The site on this bacterial gamma-glutamylcyclotransferase AIG2-like domain-containing protein poses a mixed chemical problem. Its strands expose leucines and aromatic rings, while the neighboring loops present acidic side chains, an asparagine and backbone polar groups. A binder must cover the nonpolar surface without stranding polar atoms away from water.

Target sequence: MYHFGYGSNLSIDFVKKELIPNAKFVMNGYLPNFEVQFPFWSEKRQGGFSGIMEAPGELVHGALYEVTEQELLTLDNLEGVYKDLYKRETFLVLGEDGKFHPADLYRVIDPKGPFPPSRSYVEIMLTGARGLDLDPEYIKKIEEFYRQGQ

The starting design is a 73-residue minibinder with two helices and a highly charged tail: MAAAISDEELREMLAEAHEVNGFDDDTIEKDAKAVRKVLSAIGGASDRDERDERDERDDDDDDDDDDDDRRRR

The two are predicted to dock like this:
Amino acid sequence: MYHFGYGSNLSIDFVKKELIPNAKFVMNGYLPNFEVQFPFWSEKRQGGFSGIMEAPGELVHGALYEVTEQELLTLDNLEGVYKDLYKRETFLVLGEDGKFHPADLYRVIDPKGPFPPSRSYVEIMLTGARGLDLDPEYIKKIEEFYRQGQ
Amino acid sequence: MAAAISDEELREMLAEAHEVNGFDDDTIEKDAKAVRKVLSAIGGASDRDERDERDERDDDDDDDDDDDDRRRR
Repeated sequence: MYHFGYGSNLSIDFVKKELIPNAKFVMNGYLPNFEVQFPFWSEKRQGGFSGIMEAPGELVHGALYEVTEQELLTLDNLEGVYKDLYKRETFLVLGEDGKFHPADLYRVIDPKGPFPPSRSYVEIMLTGARGLDLDPEYIKKIEEFYRQGQ
Repeated sequence: MAAAISDEELREMLAEAHEVNGFDDDTIEKDAKAVRKVLSAIGGASDRDERDERDERDDDDDDDDDDDDRRRR
């Protein structure tokens, strides 16, 4: 089963070190009809964390990981699903193979703000996006998030 | 070769995906334009040839960040 990562889990290193050690990156993915915003406030990082919001005509660029059911349950805990912070949803995500695949992702339940992005969080996104060789225009959007952050 | 899909075929593929995803039918045209751009990029690497201004990035990370971000995705 696939997991779609668009935030800090753009960084394969971060995912393996901090989230799911046996993560298997498969390919880049694209979720139509959404864009990234920062609608979740982190008290620890004093800034916004990423979430997706509906935006016709936009694509969220990200990473598709092959994950086990147990790894998804681990992600549920880390994303605060049982604390009603993020919810797990299944969407069809376009892969680099030109096909739509069902993939599980995490979306903020109660979006606020948006807030100035946490710069330390966006640094993880940038490292990931560059490591995945995401579209340069998309990387520039993430660089703008950093400039707007705190 | 990767751009062989017609605009009508792309629109049908998106309509099917949007039905599964629960997205409004009136978003299909806008989303099709964005997806066409991605499909063209997958079939070719020409977009990457004009993007060479990232070649000096590796020197700007701080290693004294506090390490509490594991509770996030």

All structures and binding outcomes here are computed, and none comes from experiment. Every mutation is in the binder, and each variant is built on and compared with the current lead, initially the starting design.

## Variant 1

The mutations are Ala17 to Glu, Leu39 to Met, Arg48 to Gln and Arg72 to Lys. Ala17, in the first helix, rests against target Leu92 and Phe100; the others have marginal contacts at most.

Predicted binding is reduced. Glu17 keeps both partners in a shifted pose, and Met39 meets target Leu94. A carboxylate on a nonpolar patch is a plausible cost, though not isolated here.

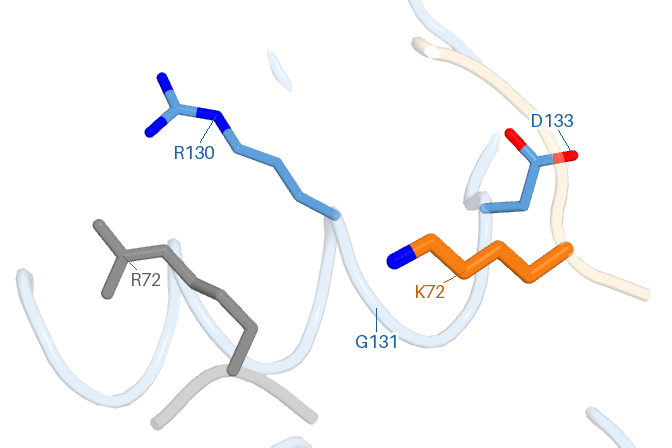
Arg72 to Lys, with the old binder laid onto the new pose, the old side chain gray, the new one orange, and target Arg130, Gly131 and Asp133 blue. Dashes in these pictures mark polar contacts in a single prediction; some don't hold up in repeat predictions, and the text doesn't count them.

## Variant 2

Ala17 to Ser comes with Arg48 to Asp, Asp62 to Glu and Asp67 to Ser. Ala17 touches the nonpolar patch, Arg48 has no steady partner, and Asp62 and Asp67 lie near target Glu123 and Glu18, respectively.

The variant scores below the current lead. Ser17 still touches target Leu92 and Phe100, while the mutated tail positions sit free. Any relief from like charges may be outweighed by a hydroxyl on the patch.

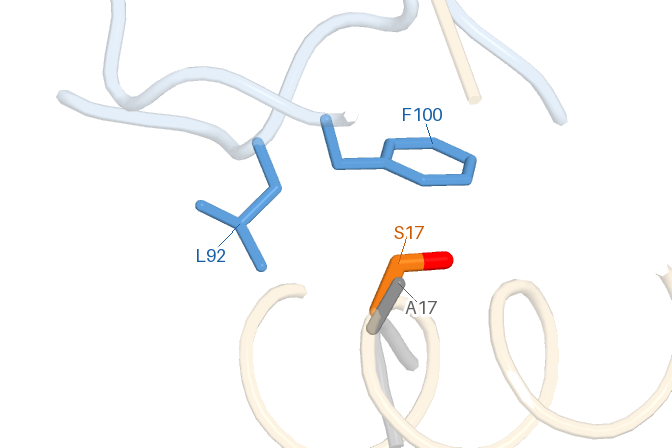
Ala17 to Ser beside target Leu92 and Phe100.

## Variant 3

This variant combines Asn21 to Gln, Ile28 to Leu, Ala34 to Lys and Asp69 to Ala. Asn21 hydrogen-bonds to the target's Leu92 backbone, Ala34 touches target Leu59, and the other two make little contact.

Predicted affinity falls sharply. Gln21 bonds instead to target Asn33 and the Pro32 backbone, and Lys34 pairs with target Glu58. The longer amide may no longer fit the strand, but the mutations cannot be judged separately.

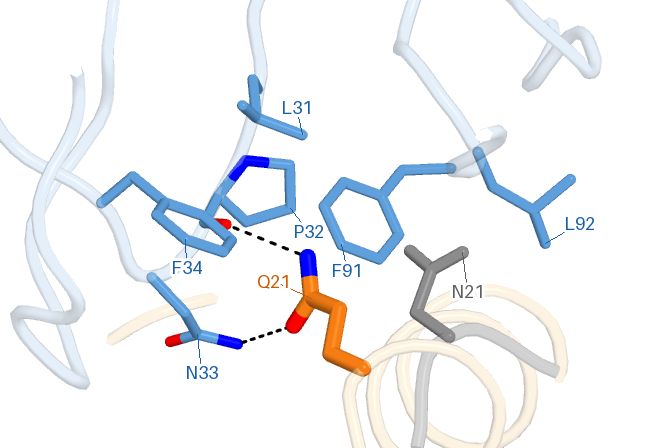
Asn21 to Gln among target Pro32, Asn33, Phe91 and Leu92.

## Variant 4

Val35 to Pro changes a second-helix residue that contacts target Pro32.

The result is a far poorer predicted binder, with no reliable placement on the target. Proline lacks a backbone amide hydrogen and probably disrupts the helix.

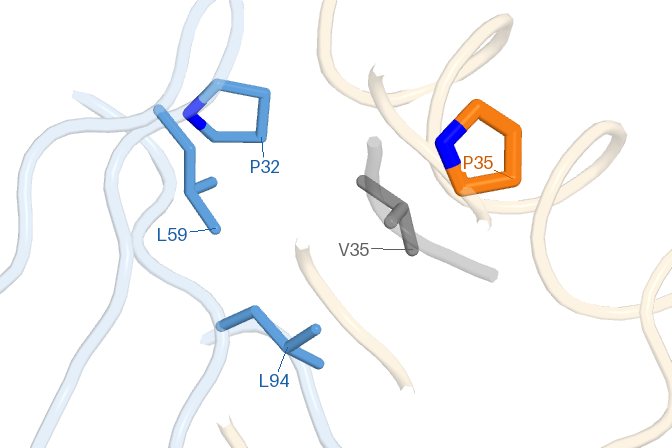
Val35 to Pro with target Pro32, Leu59 and Leu94.

## Variant 5

Val35 to Leu is paired with Ile42 to Pro. The old residues touch target Pro32 and Glu96, respectively.

Predicted binding is essentially unchanged. Leu35 reaches target Tyr30, Pro32, Leu59 and Leu94, while Pro42 has no stable contact. A gain and a loss may cancel, or both may be minor.

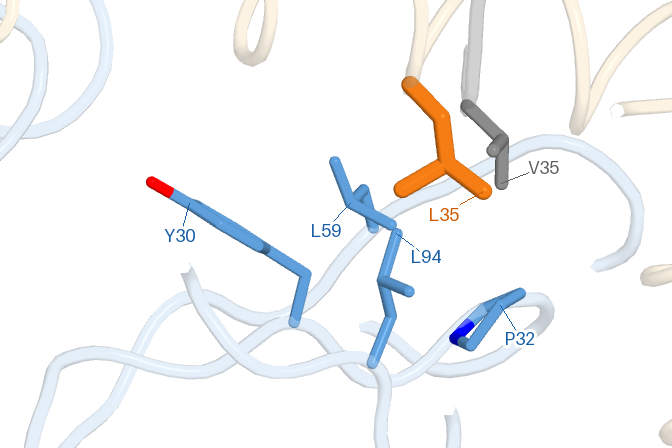
Val35 to Leu among target Tyr30, Pro32, Leu59 and Leu94.

## Variant 6

Next come Phe23 to Met and Arg48 to Gly. Phe23, in the loop between the helices, lies against target Asn33, Phe34 and Phe91; Arg48 is unengaged.

The pair is predicted to be harmless but brings no gain. Met23 trades target Phe91 for Glu54, suggesting that this position does not require a ring.

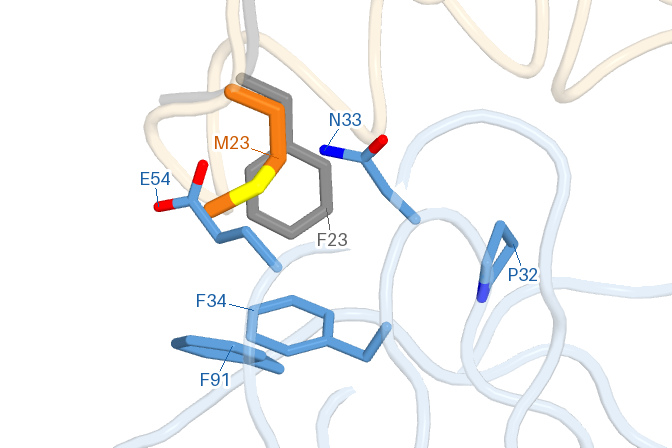
Phe23 to Met near target Asn33, Phe34, Glu54 and Phe91.

## Variant 7

Ala34 to Lys now appears alone, replacing a methyl group that touches target Leu59.

Predicted affinity rises, and this becomes the current lead. Lys34 lies along target Gly57 and Leu59 and forms a salt bridge with Glu58. Its hydrocarbon stem likely preserves packing while its tip complements the acid. The pose also shifts, letting binder His18 and Thr27 hydrogen-bond to target Asn33. The loss in variant 3 thus probably involves its other mutations.

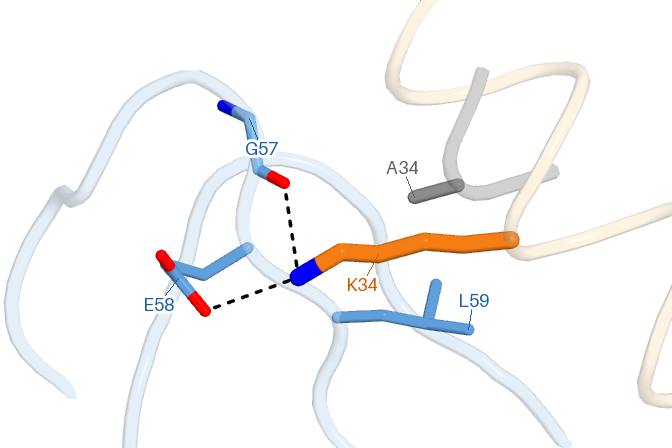
Ala34 to Lys beside target Gly57, Glu58 and Leu59.

## Variant 8

Met13 to Gln alters a first-helix contact with target Phe100.

The variant scores level with the current lead and is set aside. Gln13 keeps that contact and hydrogen-bonds to the target backbone at Gly98 and Phe100. These bonds may only repay the cost of taking the amide out of water.

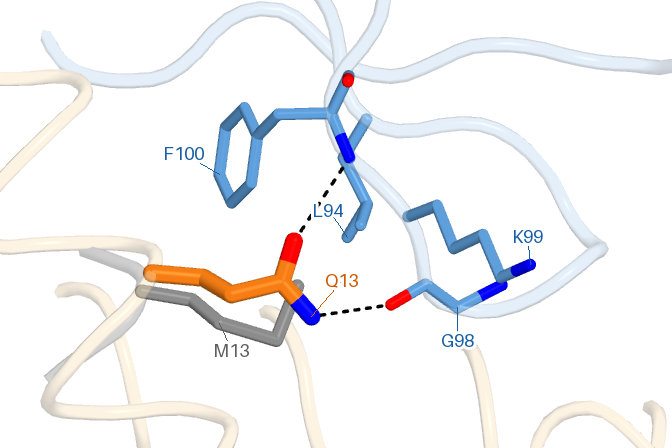
Met13 to Gln near target Gly98, Lys99 and Phe100.

## Variant 9

Ile42 to Tyr replaces a side chain resting on target Glu96.

Predicted affinity holds steady. Tyr42 finds no lasting partner in the shifted pose, so the original contact seems to contribute little.

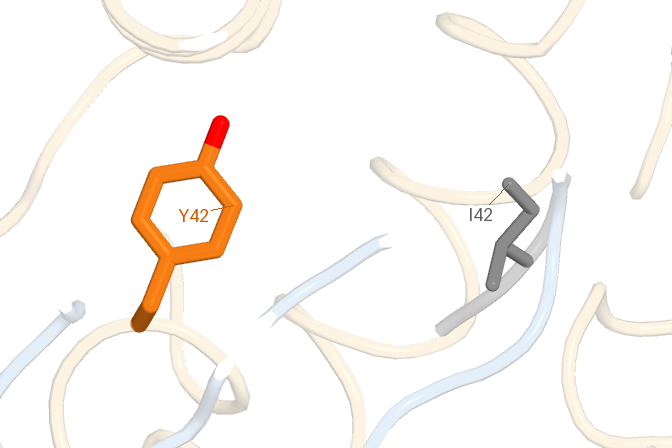
Ile42 to Tyr, with the old binder laid onto the new pose and no target residue near enough to draw.

## Variant 10

His18 to Leu accompanies Phe23 to Leu. His18 hydrogen-bonds to target Asn33, and Phe23 now touches target Asn33, Phe34 and Glu54.

This is a better predicted binder, and both mutations are carried forward. Leu18 rests on Asn33, while Leu23 retains Phe34 and Glu54. Binder Asp24 gains a backbone hydrogen bond to target Asn33, and binder Thr27 bonds to the target's Gly57 backbone. The connecting loop may sit more favorably, though neither mutation can take sole credit.

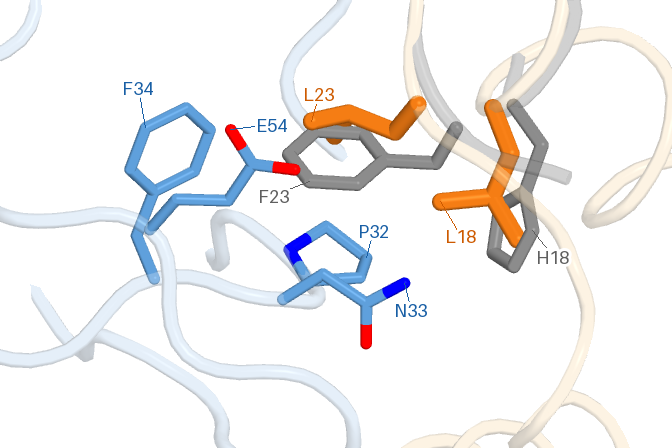
Phe23 to Leu and His18 to Leu with target Pro32, Asn33, Phe34 and Glu54.

## Variant 11

The mutations are Ala17 to Phe, Val20 to Leu, Lys30 to Pro and Arg51 to Lys. Ala17 and Val20 share target Leu92, Lys30 engages target Gly57 and Glu58, and Arg51 contacts target Leu132.

Predicted binding is greatly reduced, and no dependable pose emerges. Crowding at the nonpolar patch and proline in the second helix are both plausible causes.

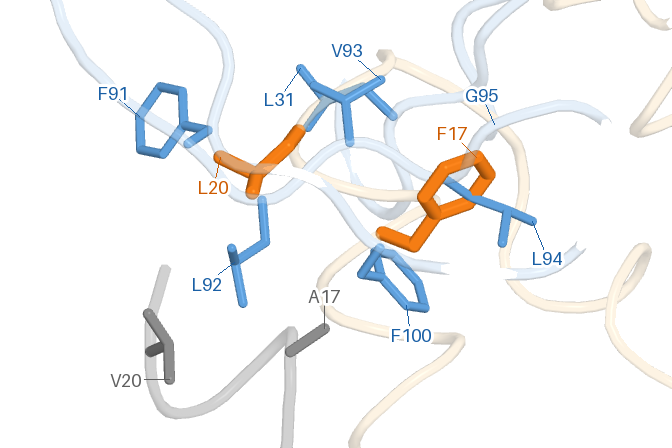
Ala17 to Phe and Val20 to Leu, laid onto the earlier design's pose, near target Phe91, Leu92 and Phe100.

## Variant 12

Ala17 to Ser returns by itself, at the contact with target Leu92 and Phe100.

It is predicted to be very harmful. Ser17 keeps both neighbors, but the binder shifts and loses the loop hydrogen bonds gained in variant 10. Even a small polar group seems costly here, consistent with variants 1 and 2.

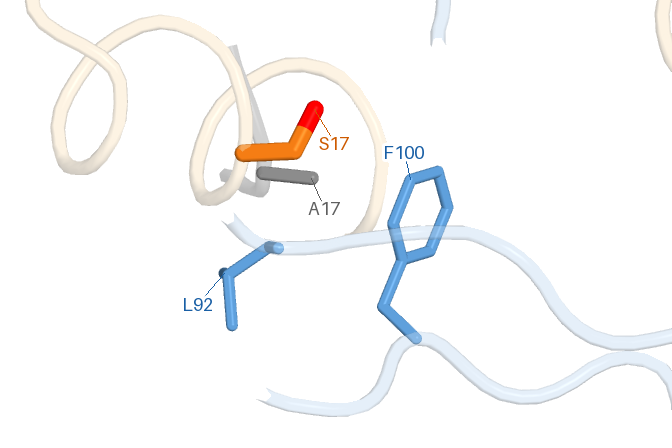
Ala17 to Ser against target Leu92 and Phe100.

## Variant 13

Leu18 to Gly, Lys30 to Gln, Val38 to Thr and Asp52 to Asn arrive together. Leu18 touches target Asn33, Lys30 pairs with target Glu58, and Val38 spans target Tyr30 and Leu59; Asp52 only grazes the surface.

The variant scores far below the current lead. Thr38 keeps only Tyr30, and the other three disengage. Lost packing, a lost salt bridge and a helix loosened by glycine could each contribute.

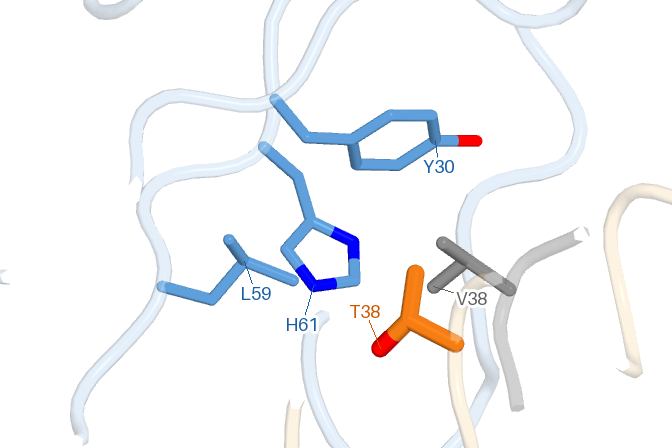
Val38 to Thr near target Tyr30, Leu59 and His61.

## Variant 14

Ile42 to Tyr is joined by Ala45 to Arg. Ile42 touches target Glu96, whereas Ala45 has no regular partner.

Predicted binding is about the same, so neither is kept. Tyr42 stays on Glu96, and Arg45 forms salt bridges with target Glu96 and Asp133. Ion pairs from a flexible loop may barely offset the cost of ordering it.

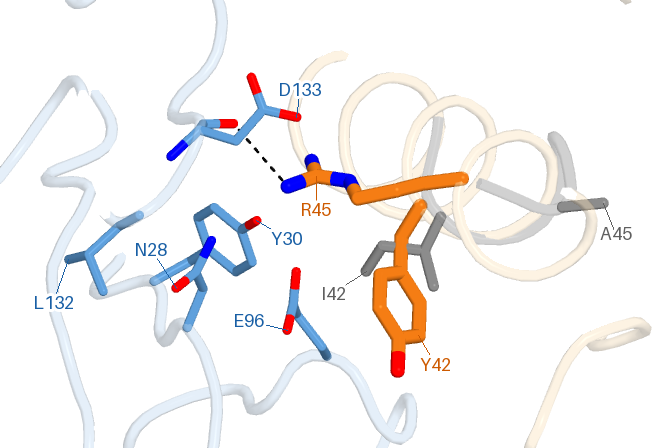
Ala45 to Arg and Ile42 to Tyr near target Tyr30, Glu96 and Asp133.

## Variant 15

Leu14 to Phe enlarges a first-helix residue that contacts target Pro32 and Phe100.

Predicted affinity falls steeply, and the binder cannot be placed with confidence. The rigid ring probably does not fit the space that leucine fills.

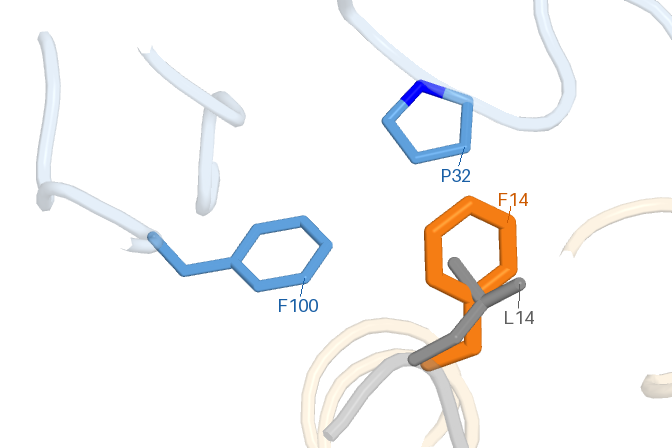
Leu14 to Phe with target Pro32 and Phe100.

## Variant 16

This variant carries Asp31 to Thr, Arg48 to Tyr, Arg70 to Leu and Arg71 to His. Asp31 hydrogen-bonds to target Asn33, Arg48 and Arg71 pair with target Glu96 and Glu79, respectively, and Arg70 lies near target Arg45.

It is a much poorer predicted binder. Thr31 still bonds to Asn33, Leu70 finds a patch around target Phe40, and His71 meets target Phe49. Both salt bridges vanish, however, and binder Thr27 loses contacts. These losses may outweigh the new packing, but the cause is unresolved.

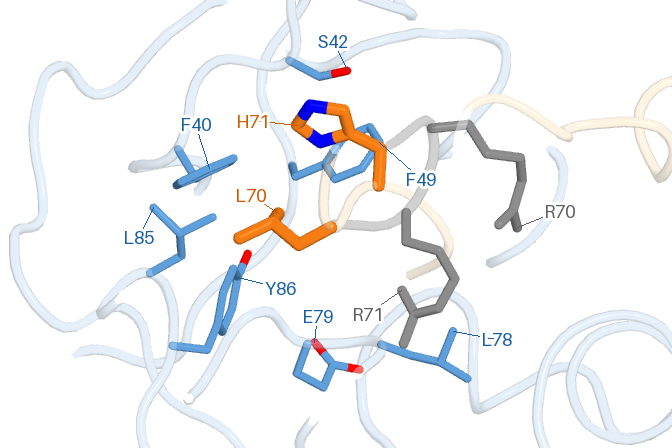
Arg71 to His and Arg70 to Leu near target Phe40, Phe49, Glu79 and Tyr86.

## Variant 17

Leu23 to Val comes with Asp68 to Glu. Leu23 contacts target Phe34 and Glu54, and Asp68 touches target Lys44.

The pair is predicted to be harmful. Val23 touches target Asn33 and Phe34 but misses Glu54, Glu68 sits free, and binder Asp24 loses its backbone hydrogen bond. Valine may be too short for a position where leucine, methionine and phenylalanine can all reach Glu54.

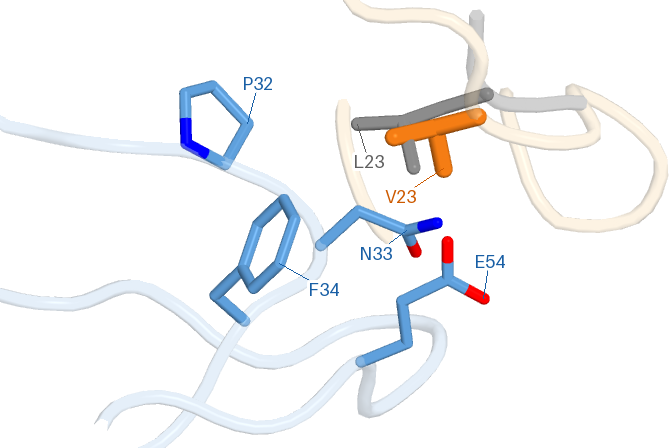
Leu23 to Val near target Asn33, Phe34 and Glu54.

## Variant 18

The mutations are Met13 to Gln, Leu23 to Phe, Val35 to Leu and Ile42 to Tyr. Met13 touches target Phe100, Leu23 target Phe34 and Glu54, Val35 target Leu94, and Ile42 target Glu96.

Predicted binding is improved, and all four enter the current lead. Those contacts persist, while Gln13 adds bonds to the target's Gly98 and Phe100 backbone, Phe23 adds target Asn33, and Leu35 adds target Leu59. The loop hydrogen bonds from variant 10 are lost. Three of these mutations appear in earlier neutral variants and the fourth is a reversion, so the gain may depend on their combination or the shifted pose.

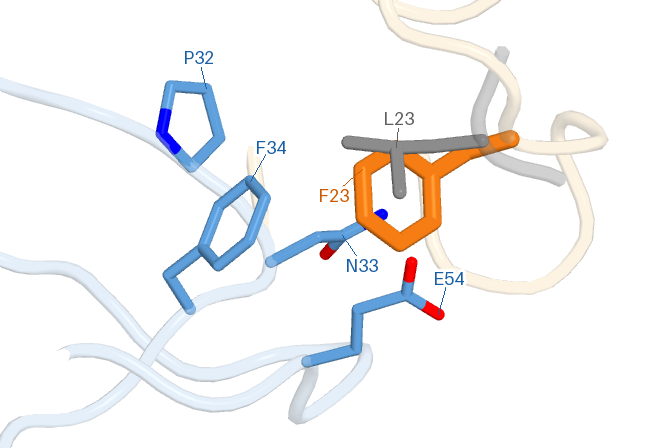
Leu23 to Phe with target Pro32, Asn33, Phe34 and Glu54.

## Variant 19

Ala3 to Val is combined with Ala45 to Arg. Ala3 rests on target Asp97, and Ala45 is unengaged.

Predicted affinity barely moves, and the current lead stands. Val3 only brushes the target, while Arg45 again pairs with target Glu96 and Asp133. As in variant 14, these bridges seem to add little.

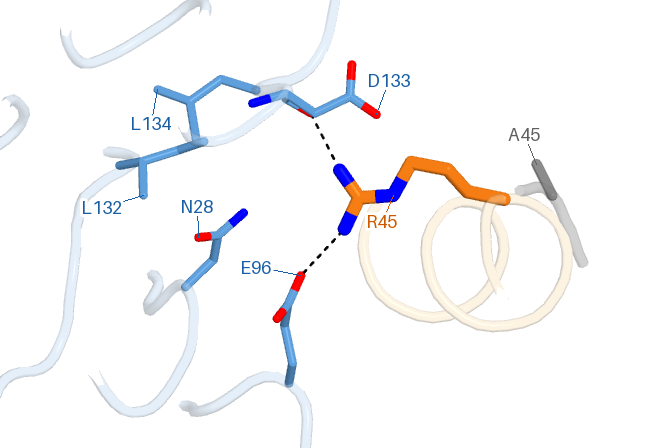
Ala45 to Arg near target Glu96, Leu132 and Asp133.

## The resulting design

The best design overall is variant 18: MAAAISDEELREQLAEALEVNGFDDDTIEKDAKKLRKVLSAYGGASDRDERDERDERDDDDDDDDDDDDRRRR

It carries Met13 to Gln, His18 to Leu, Ala34 to Lys, Val35 to Leu and Ile42 to Tyr. It is a far better predicted binder than the start, with a confidently modelled interface.

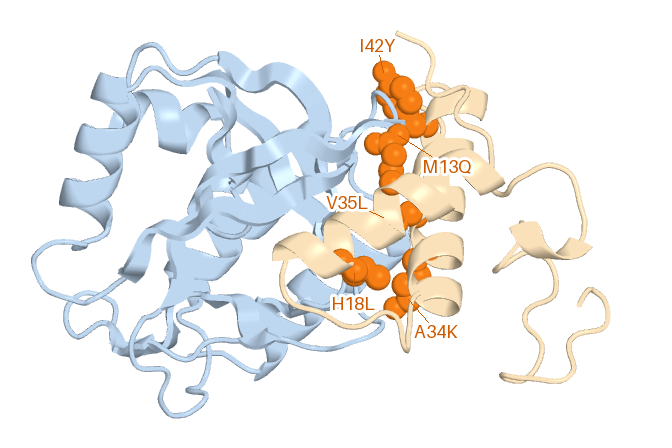
The whole final complex, with the target pale blue, the binder pale orange and side chains that differ from the start as orange spheres.

The predictions favor a closely fitted nonpolar first helix, with binder Leu14, Ala17 and Val20 covering target Pro32, Leu92 and Phe100. Beside them, the amides of binder Asn21 and Gln13 bond to the target backbone. Binder position 23 suits a hydrophobic side chain with reach, such as Phe or Leu. On the second helix, Leu35, Val38 and Leu39 cover target Tyr30, Leu59 and Leu94, while Lys34, the only mutation predicted to help on its own, complements target Glu58. Binder position 42 is permissive.

The predictions disfavor polarity at binder position 17, an aromatic ring at 14 and proline in the middle of the second helix. Less certainly, they also disfavor extra bulk at 17, 20 or 21 and a short side chain at 23. Added salt bridges from position 45 bring no evident predicted gain.